The target is a bacterial polymerase nucleotidyl transferase domain-containing protein.

Target sequence: MMTNQAITQQIVDYFKTQPVVKVWIFGSYARGEENAQSDVDLLIQFDHSTPIGLFSFVRMHRELEERLGRKVDLVEEGTLRPAAAAAAAKDLKIIYERGA

Starting binder: SVNLNDAPGFLRDLIRVLRRPLGRQGHPAAFRILRDAAEEVLARSYASPHARFRAFLALLRRVRDEGRNPVARQIASDLYDELTEILRQQ

Co-folded model of the target and the binder:
Amino acid sequence: MMTNQAITQQIVDYFKTQPVVKVWIFGSYARGEENAQSDVDLLIQFDHSTPIGLFSFVRMHRELEERLGRKVDLVEEGTLRPAAAAAAAKDLKIIYERGA
Amino acid sequence: SVNLNDAPGFLRDLIRVLRRPLGRQGHPAAFRILRDAAEEVLARSYASPHARFRAFLALLRRVRDEGRNPVARQIASDLYDELTEILRQQ
């Protein structure tokens, strides 16, 4: 079973190669409440210099899930419904920022 | 990289992304139209993964050109262009 720190490192390593400038983790993994069935919830800020289509977005889900051995929910920053955004804001943690 | 040999897996993951409530505000009817197209292609047998993706392109083209939901038309157009480019690059 992969530790929370190991999961975080795999996420960082993956997004270093992607057109992404910032990644947050939220939800059960950020709160330390995850179980074997929990998704990894990630909020992403894309580098808008390169267009990202829905097909590529699905590819990212699949590649991350292969690396982590767990389901992943990727959410683009700014697209959450207000209630979901407020809930996520309570436990958002920055885990990757380009150039930081 | 996208594994084009697993067209059913890719389409199931697309359906999952289009079902999520978190980041897709205001588009449930449009997302249903696109999910239905993907499910129709999943339900049929095809000689190859390429043939399955070509069938999906044909449904996307129909939504883009003939659909009544403007959001679905735009998403279908974007998906059609993206998948066409991916298939062309092989």

All structures and binding changes here come from computer prediction, not from laboratory measurement.

## Leu83Phe

What does Leu83Phe do in the binder's fourth helix? Predicted affinity is far lower. Leucine rests against target Phe55, and with phenylalanine the binder cannot be placed reliably. Both are hydrophobic, so the rigid ring may simply be too bulky.

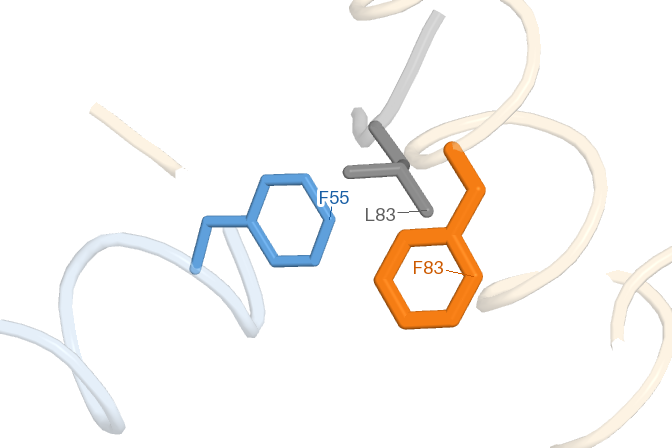
Leu83Phe beside target Phe55, with the old side chain gray, the new one orange and the target blue. Here and below, any dashes link polar atoms that lie close in one sampled model; the discussion ignores those that don't recur across predictions.

## Phe10Tyr

How does Phe10Tyr fare in the first helix? It scores below the running best, still the starting design. Phenylalanine lies against target Phe55 and Val58, where an added hydroxyl may be costly to bury. The candidate's own placement is uncertain.

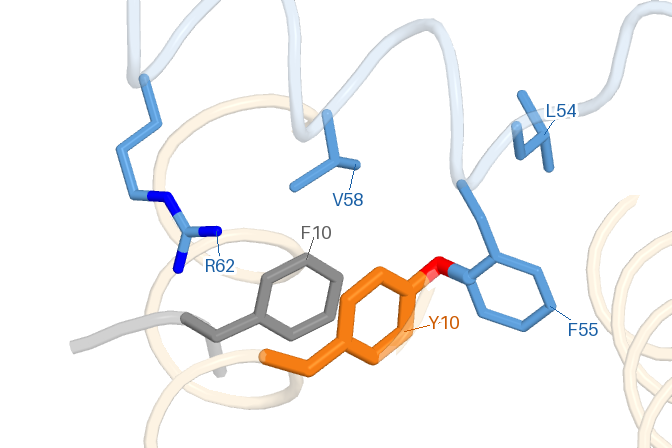
Phe10Tyr with target Leu54, Phe55, Val58 and Arg62.

## Arg16Pro

And Arg16Pro, further along that helix? It is predicted to be strongly deleterious. Arginine forms a salt bridge with target Glu65, while the candidate yields no dependable complex. Proline removes the charge and probably distorts the helix too.

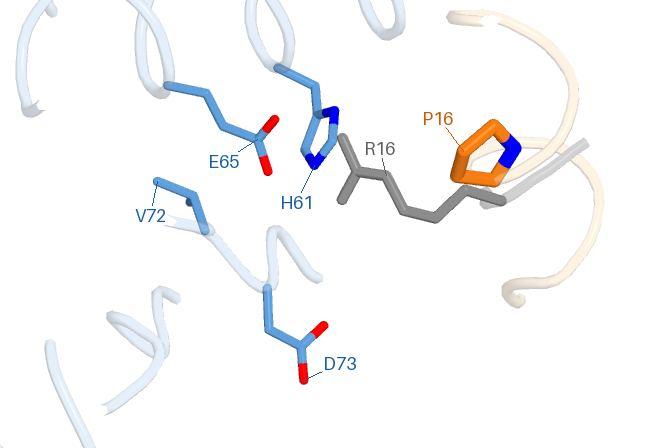
Arg16Pro with target His61, Glu65, Val72 and Asp73.

## Leu14Met

What follows from Leu14Met, one hydrophobic residue for another? The candidate comes out far behind in the prediction. Leucine reaches from the first helix to target Leu54 and Val58; methionine's contacts cannot be trusted. Perhaps the branched shape fits better than a flexible chain.

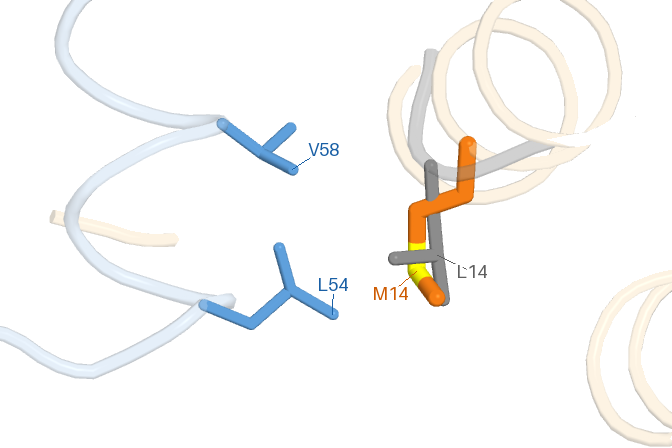
Leu14Met laid onto the earlier pose, with target Leu54 and Val58.

## Phe10Ser

What if the binder takes Phe10Ser? Predicted affinity falls sharply, and no clear binding arrangement emerges. Small, polar serine presumably cannot cover target Phe55 and Val58 as phenylalanine does.

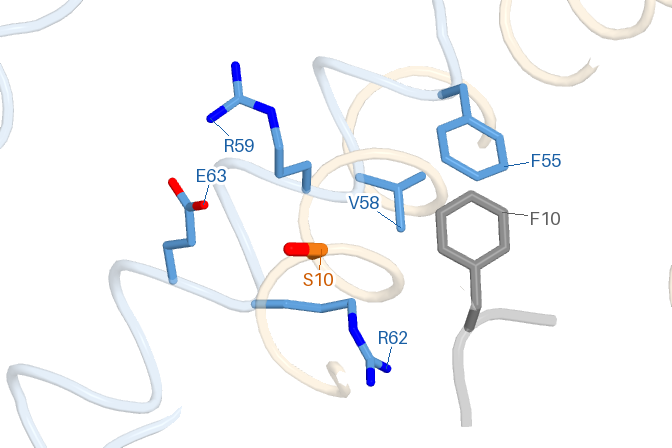
Phe10Ser laid onto the earlier pose, with target residues including Phe55, Val58 and Arg62.

## Gly9Met

What happens when Gly9Met adds a side chain to the first helix? The mutation is expected to hurt. Glycine's backbone hydrogen-bonds to target Arg62, a close approach that methionine may obstruct, though the new complex is too uncertain to show this.

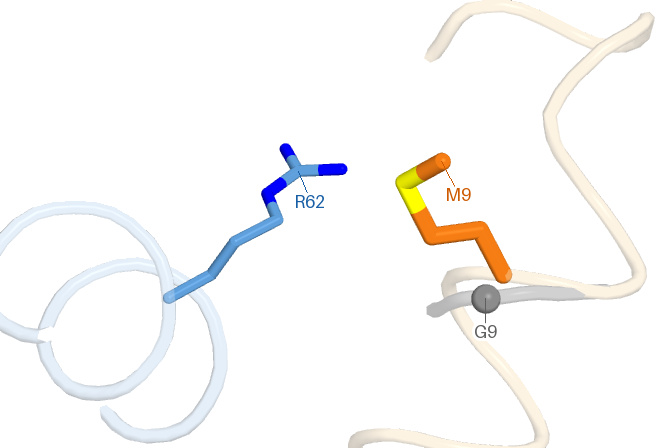
Gly9Met beside target Arg62.

## Asp13Trp and Arg24Met

How do Asp13Trp and Arg24Met act together in the first helix? They score far below the running best, with the binder's position unresolved. Asp13 makes a salt bridge to target Arg62, whereas Arg24 only grazes target Thr79. Losing the bridge is a plausible cause, but the pair cannot be separated.

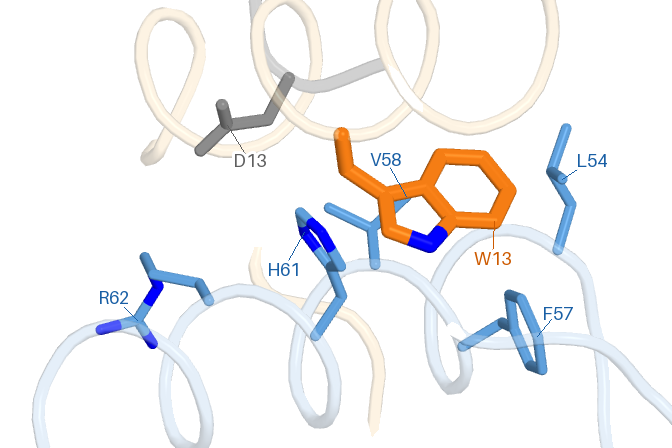
Asp13Trp with target Leu54, Phe57, Val58, His61 and Arg62.

## Asp13Ile

What about Asp13Ile alone? Predicted affinity is much lower, and the docking is unreliable. Aspartate sits near the like charge of target Glu65, but its attraction to target Arg62, which isoleucine cannot supply, appears to outweigh that repulsion.

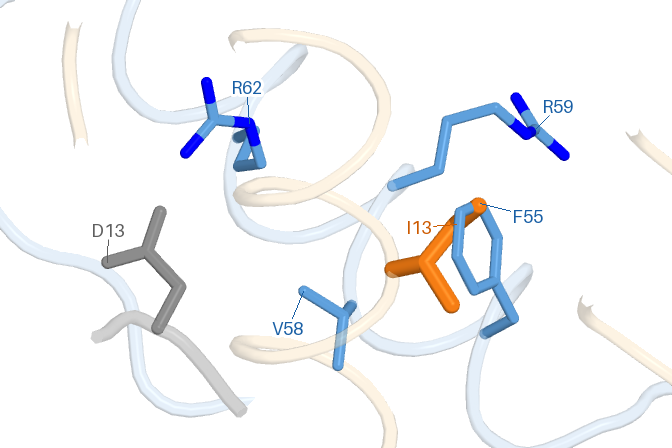
Asp13Ile laid onto the earlier pose, with target Phe55, Val58, Arg59 and Arg62.

## Phe10Ile and Glu82Ile

Where do Phe10Ile and Glu82Ile leave the design? It lands far behind in the prediction, without a credible complex. Glu82, in the fourth helix, hydrogen-bonds to the backbone of target Leu54, Phe55 and Ser56, and to the Ser56 side chain. A carboxylate suits the exposed amides at a helix's start, and isoleucine cannot replace it there. The change at binder position 10 may also contribute.

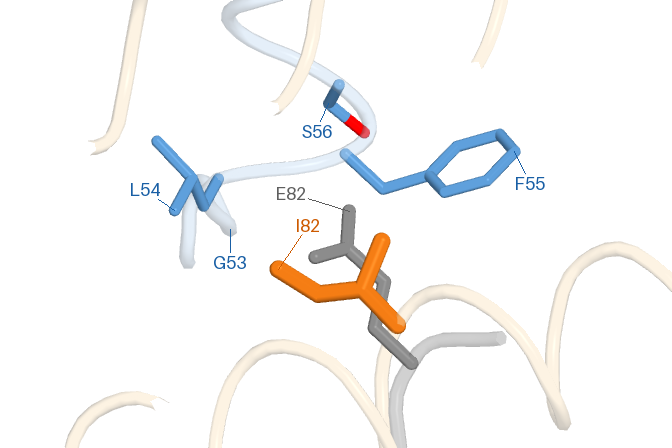
Glu82Ile laid onto the earlier pose, with target Gly53, Leu54, Phe55 and Ser56.

## Glu39Asn and Phe53Trp

What comes of Glu39Asn in the second helix with Phe53Trp in the third? Predicted affinity is higher, and this candidate becomes the running best. Neither original residue touches the target consistently, nor does Asn39, but the larger Trp53 reaches target Phe55. Meanwhile binder Leu14 loses contact with target Leu54. The new aromatic contact could explain the gain, although neither mutation is tested alone.

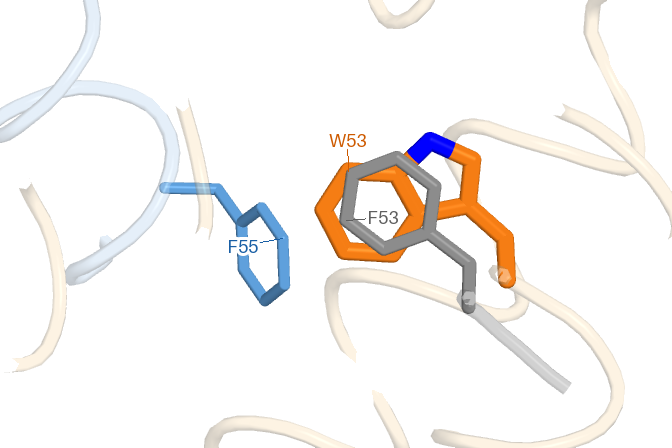
Phe53Trp beside target Phe55.

## Gly9Tyr

How does this design respond to Gly9Tyr? The mutation is expected to hurt badly. The backbone hydrogen bond to target Arg62 gives way to a glancing touch. Binder Phe10 loses target Arg62 and binder Leu14 loses target Val58, although binder Arg24 gains a backbone hydrogen bond to target Arg81. As with methionine, bulk here seems to disturb the helix's seating.

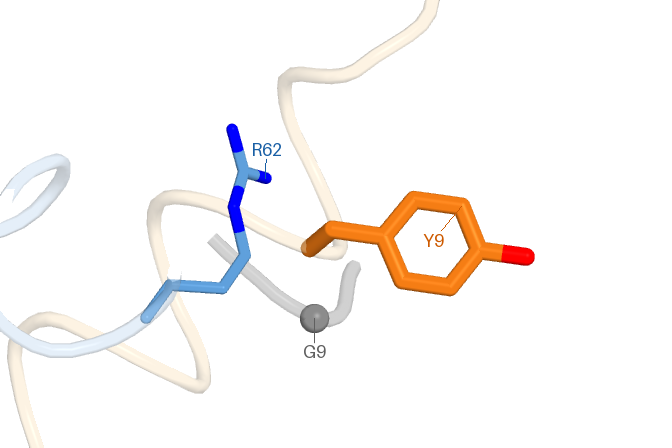
Gly9Tyr beside target Arg62.

## Ile75Thr and Leu83Trp

What do Ile75Thr and Leu83Trp do to the fourth helix? The candidate scores far below the running best and has no trustworthy placement. Ile75 only brushes target Leu54, while Leu83 meets target Phe55. Crowding by tryptophan would agree with Leu83Phe, but threonine may share the blame.

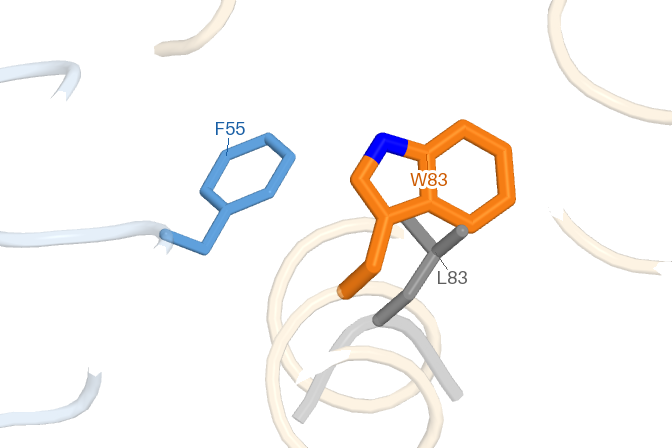
Leu83Trp beside target Phe55.

## Asp13Ser

What is the effect of Asp13Ser? It is predicted to be deleterious. Serine still touches target Arg62 but loses the salt bridge, and renewed contact between binder Leu14 and target Leu54 does not compensate. This again suggests that the negative charge matters.

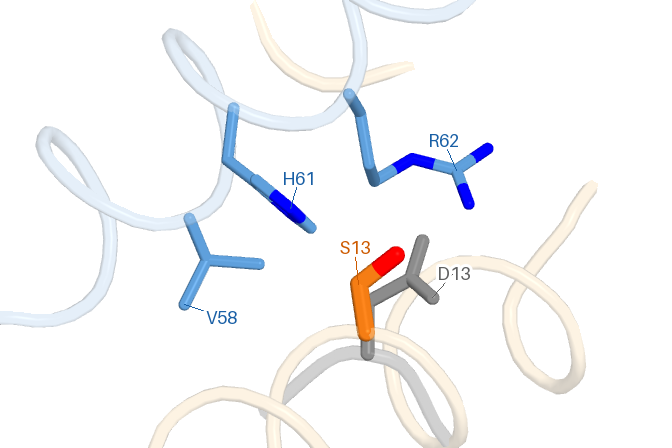
Asp13Ser with target Val58, His61 and Arg62.

## Pro8Val

And Pro8Val, early in the first helix? It comes out ahead in the prediction and is carried forward. Neither residue has a lasting target contact, so the effect seems indirect, perhaps a shift of the helix. Binder Leu14 regains target Leu54, and binder Arg20 gains hydrogen bonds to target His61 and the backbone of target Leu74.

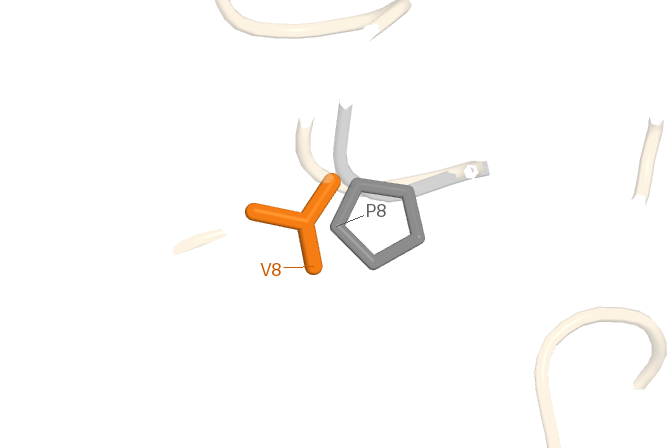
Pro8Val, with no target residue near enough to draw.

## Pro21Ile

What does Pro21Ile do later in the same helix? Predicted affinity is far higher, making this the running best. Proline only skims target Arg81, whereas isoleucine settles against target Phe57. Binder Arg20 trades its recently gained hydrogen bonds for a salt bridge to target Asp39 and a hydrogen bond to the backbone of target Val72. Binder Arg24 now pairs with target Asp73. Added hydrophobic contact and a more regular helix may both contribute.

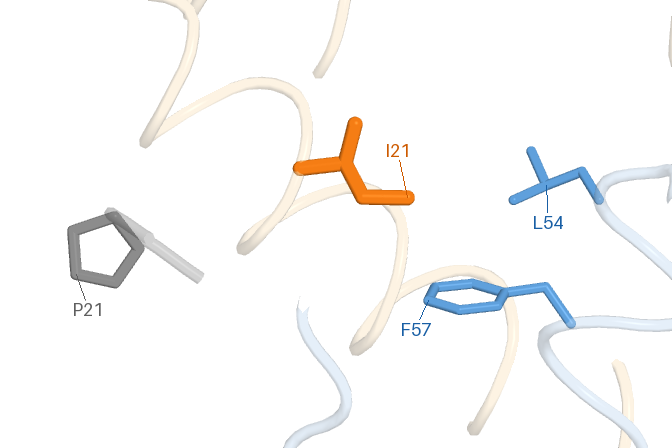
Pro21Ile with target Leu54 and Phe57, the old binder laid onto the new pose.

## Phe10Leu

How does Phe10Leu compare? It is predicted to be neutral and is not kept. Leucine holds target Phe55 and Val58 but gives up target Arg62, while binder Leu14 gains target Phe55. Given tyrosine and serine, this position seems to need a sizeable nonpolar side chain, not necessarily a ring.

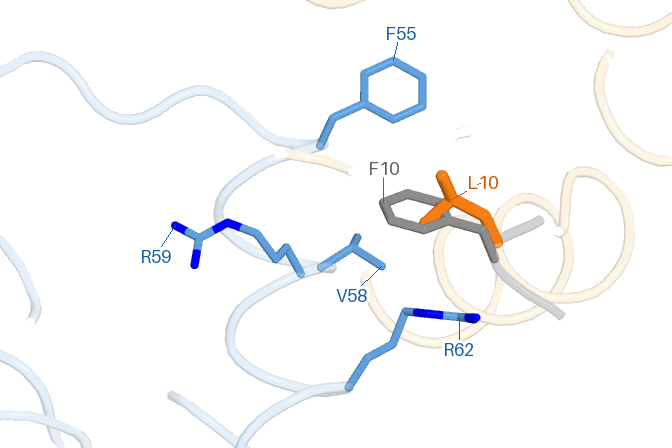
Phe10Leu with target Phe55, Val58, Arg59 and Arg62.

## Val2Thr and Arg20Asn

What about Val2Thr in the opening loop, together with Arg20Asn? The candidate scores about level with the running best, which stays. Thr2 keeps target Arg59 but loses target Phe55, and Asn20 gives up the salt bridges to target Asp39 and Asp73. Binder Arg16 takes over the hydrogen bond to target Val72, despite nearing target Lys71, and binder Arg24 meets target Leu80. These adjustments may offset the losses.

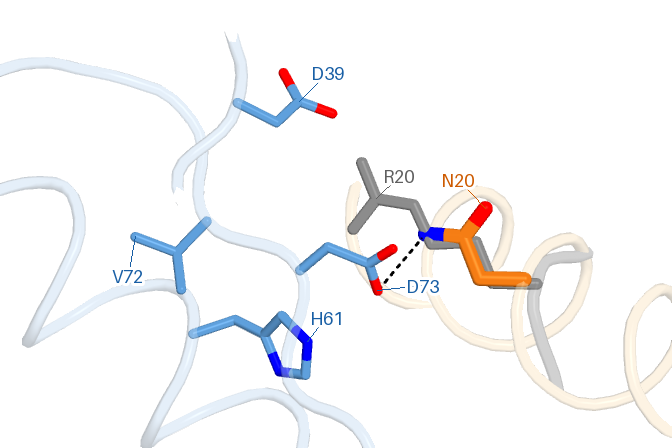
Arg20Asn with target Asp39, His61, Val72 and Asp73.

## Leu79Asn

What does Leu79Asn change in the fourth helix? Predicted affinity is about the same, so leucine stays. Both residues contact target Leu54 and Phe55, suggesting that this site tolerates some polarity. Target Phe55 gains binder Leu14 as a neighbour and loses binder Val2.

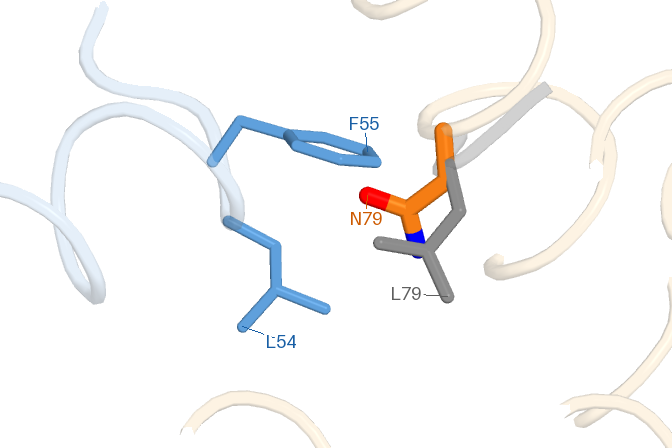
Leu79Asn with target Leu54 and Phe55.

## What the predictions favor

The best design carries Pro8Val, Pro21Ile, Glu39Asn and Phe53Trp. Its predicted affinity is far above the starting design's, and its interface is modelled with confidence.

Final binder: SVNLNDAVGFLRDLIRVLRRILGRQGHPAAFRILRDAANEVLARSYASPHARWRAFLALLRRVRDEGRNPVARQIASDLYDELTEILRQQ

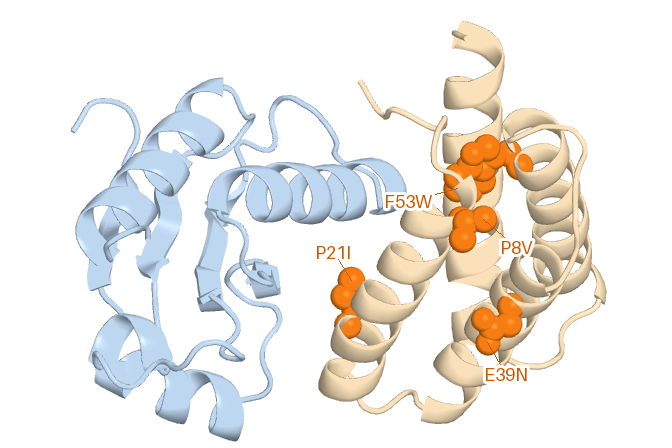
The final complex, with the target pale blue, the binder pale orange and the mutated side chains as orange spheres.

The predictions favor hydrophobic cover over target Leu54, Phe55, Phe57 and Val58. The binder's first helix supplies Phe10 (or leucine), Leu14, Val17, Leu18 and Ile21, while its Trp53, Leu79, Leu83 and Ile86 gather around target Phe55. Valine at binder position 8 and especially isoleucine at 21 are preferred to proline.

Around that patch, the favored design keeps binder Asp13 opposite target Arg62, binder Arg16 opposite target Glu65, and binder Glu82 at the start of the target helix. Binder Arg20 and Arg24 add salt bridges, though positions 20 and 2, changed together, appear tolerant, as does 79.

In the binder, the predictions argue against bulk in place of Gly9, polar groups at 10, loss of the acid at 13, methionine at 14, proline at 16 and aromatic rings at 83.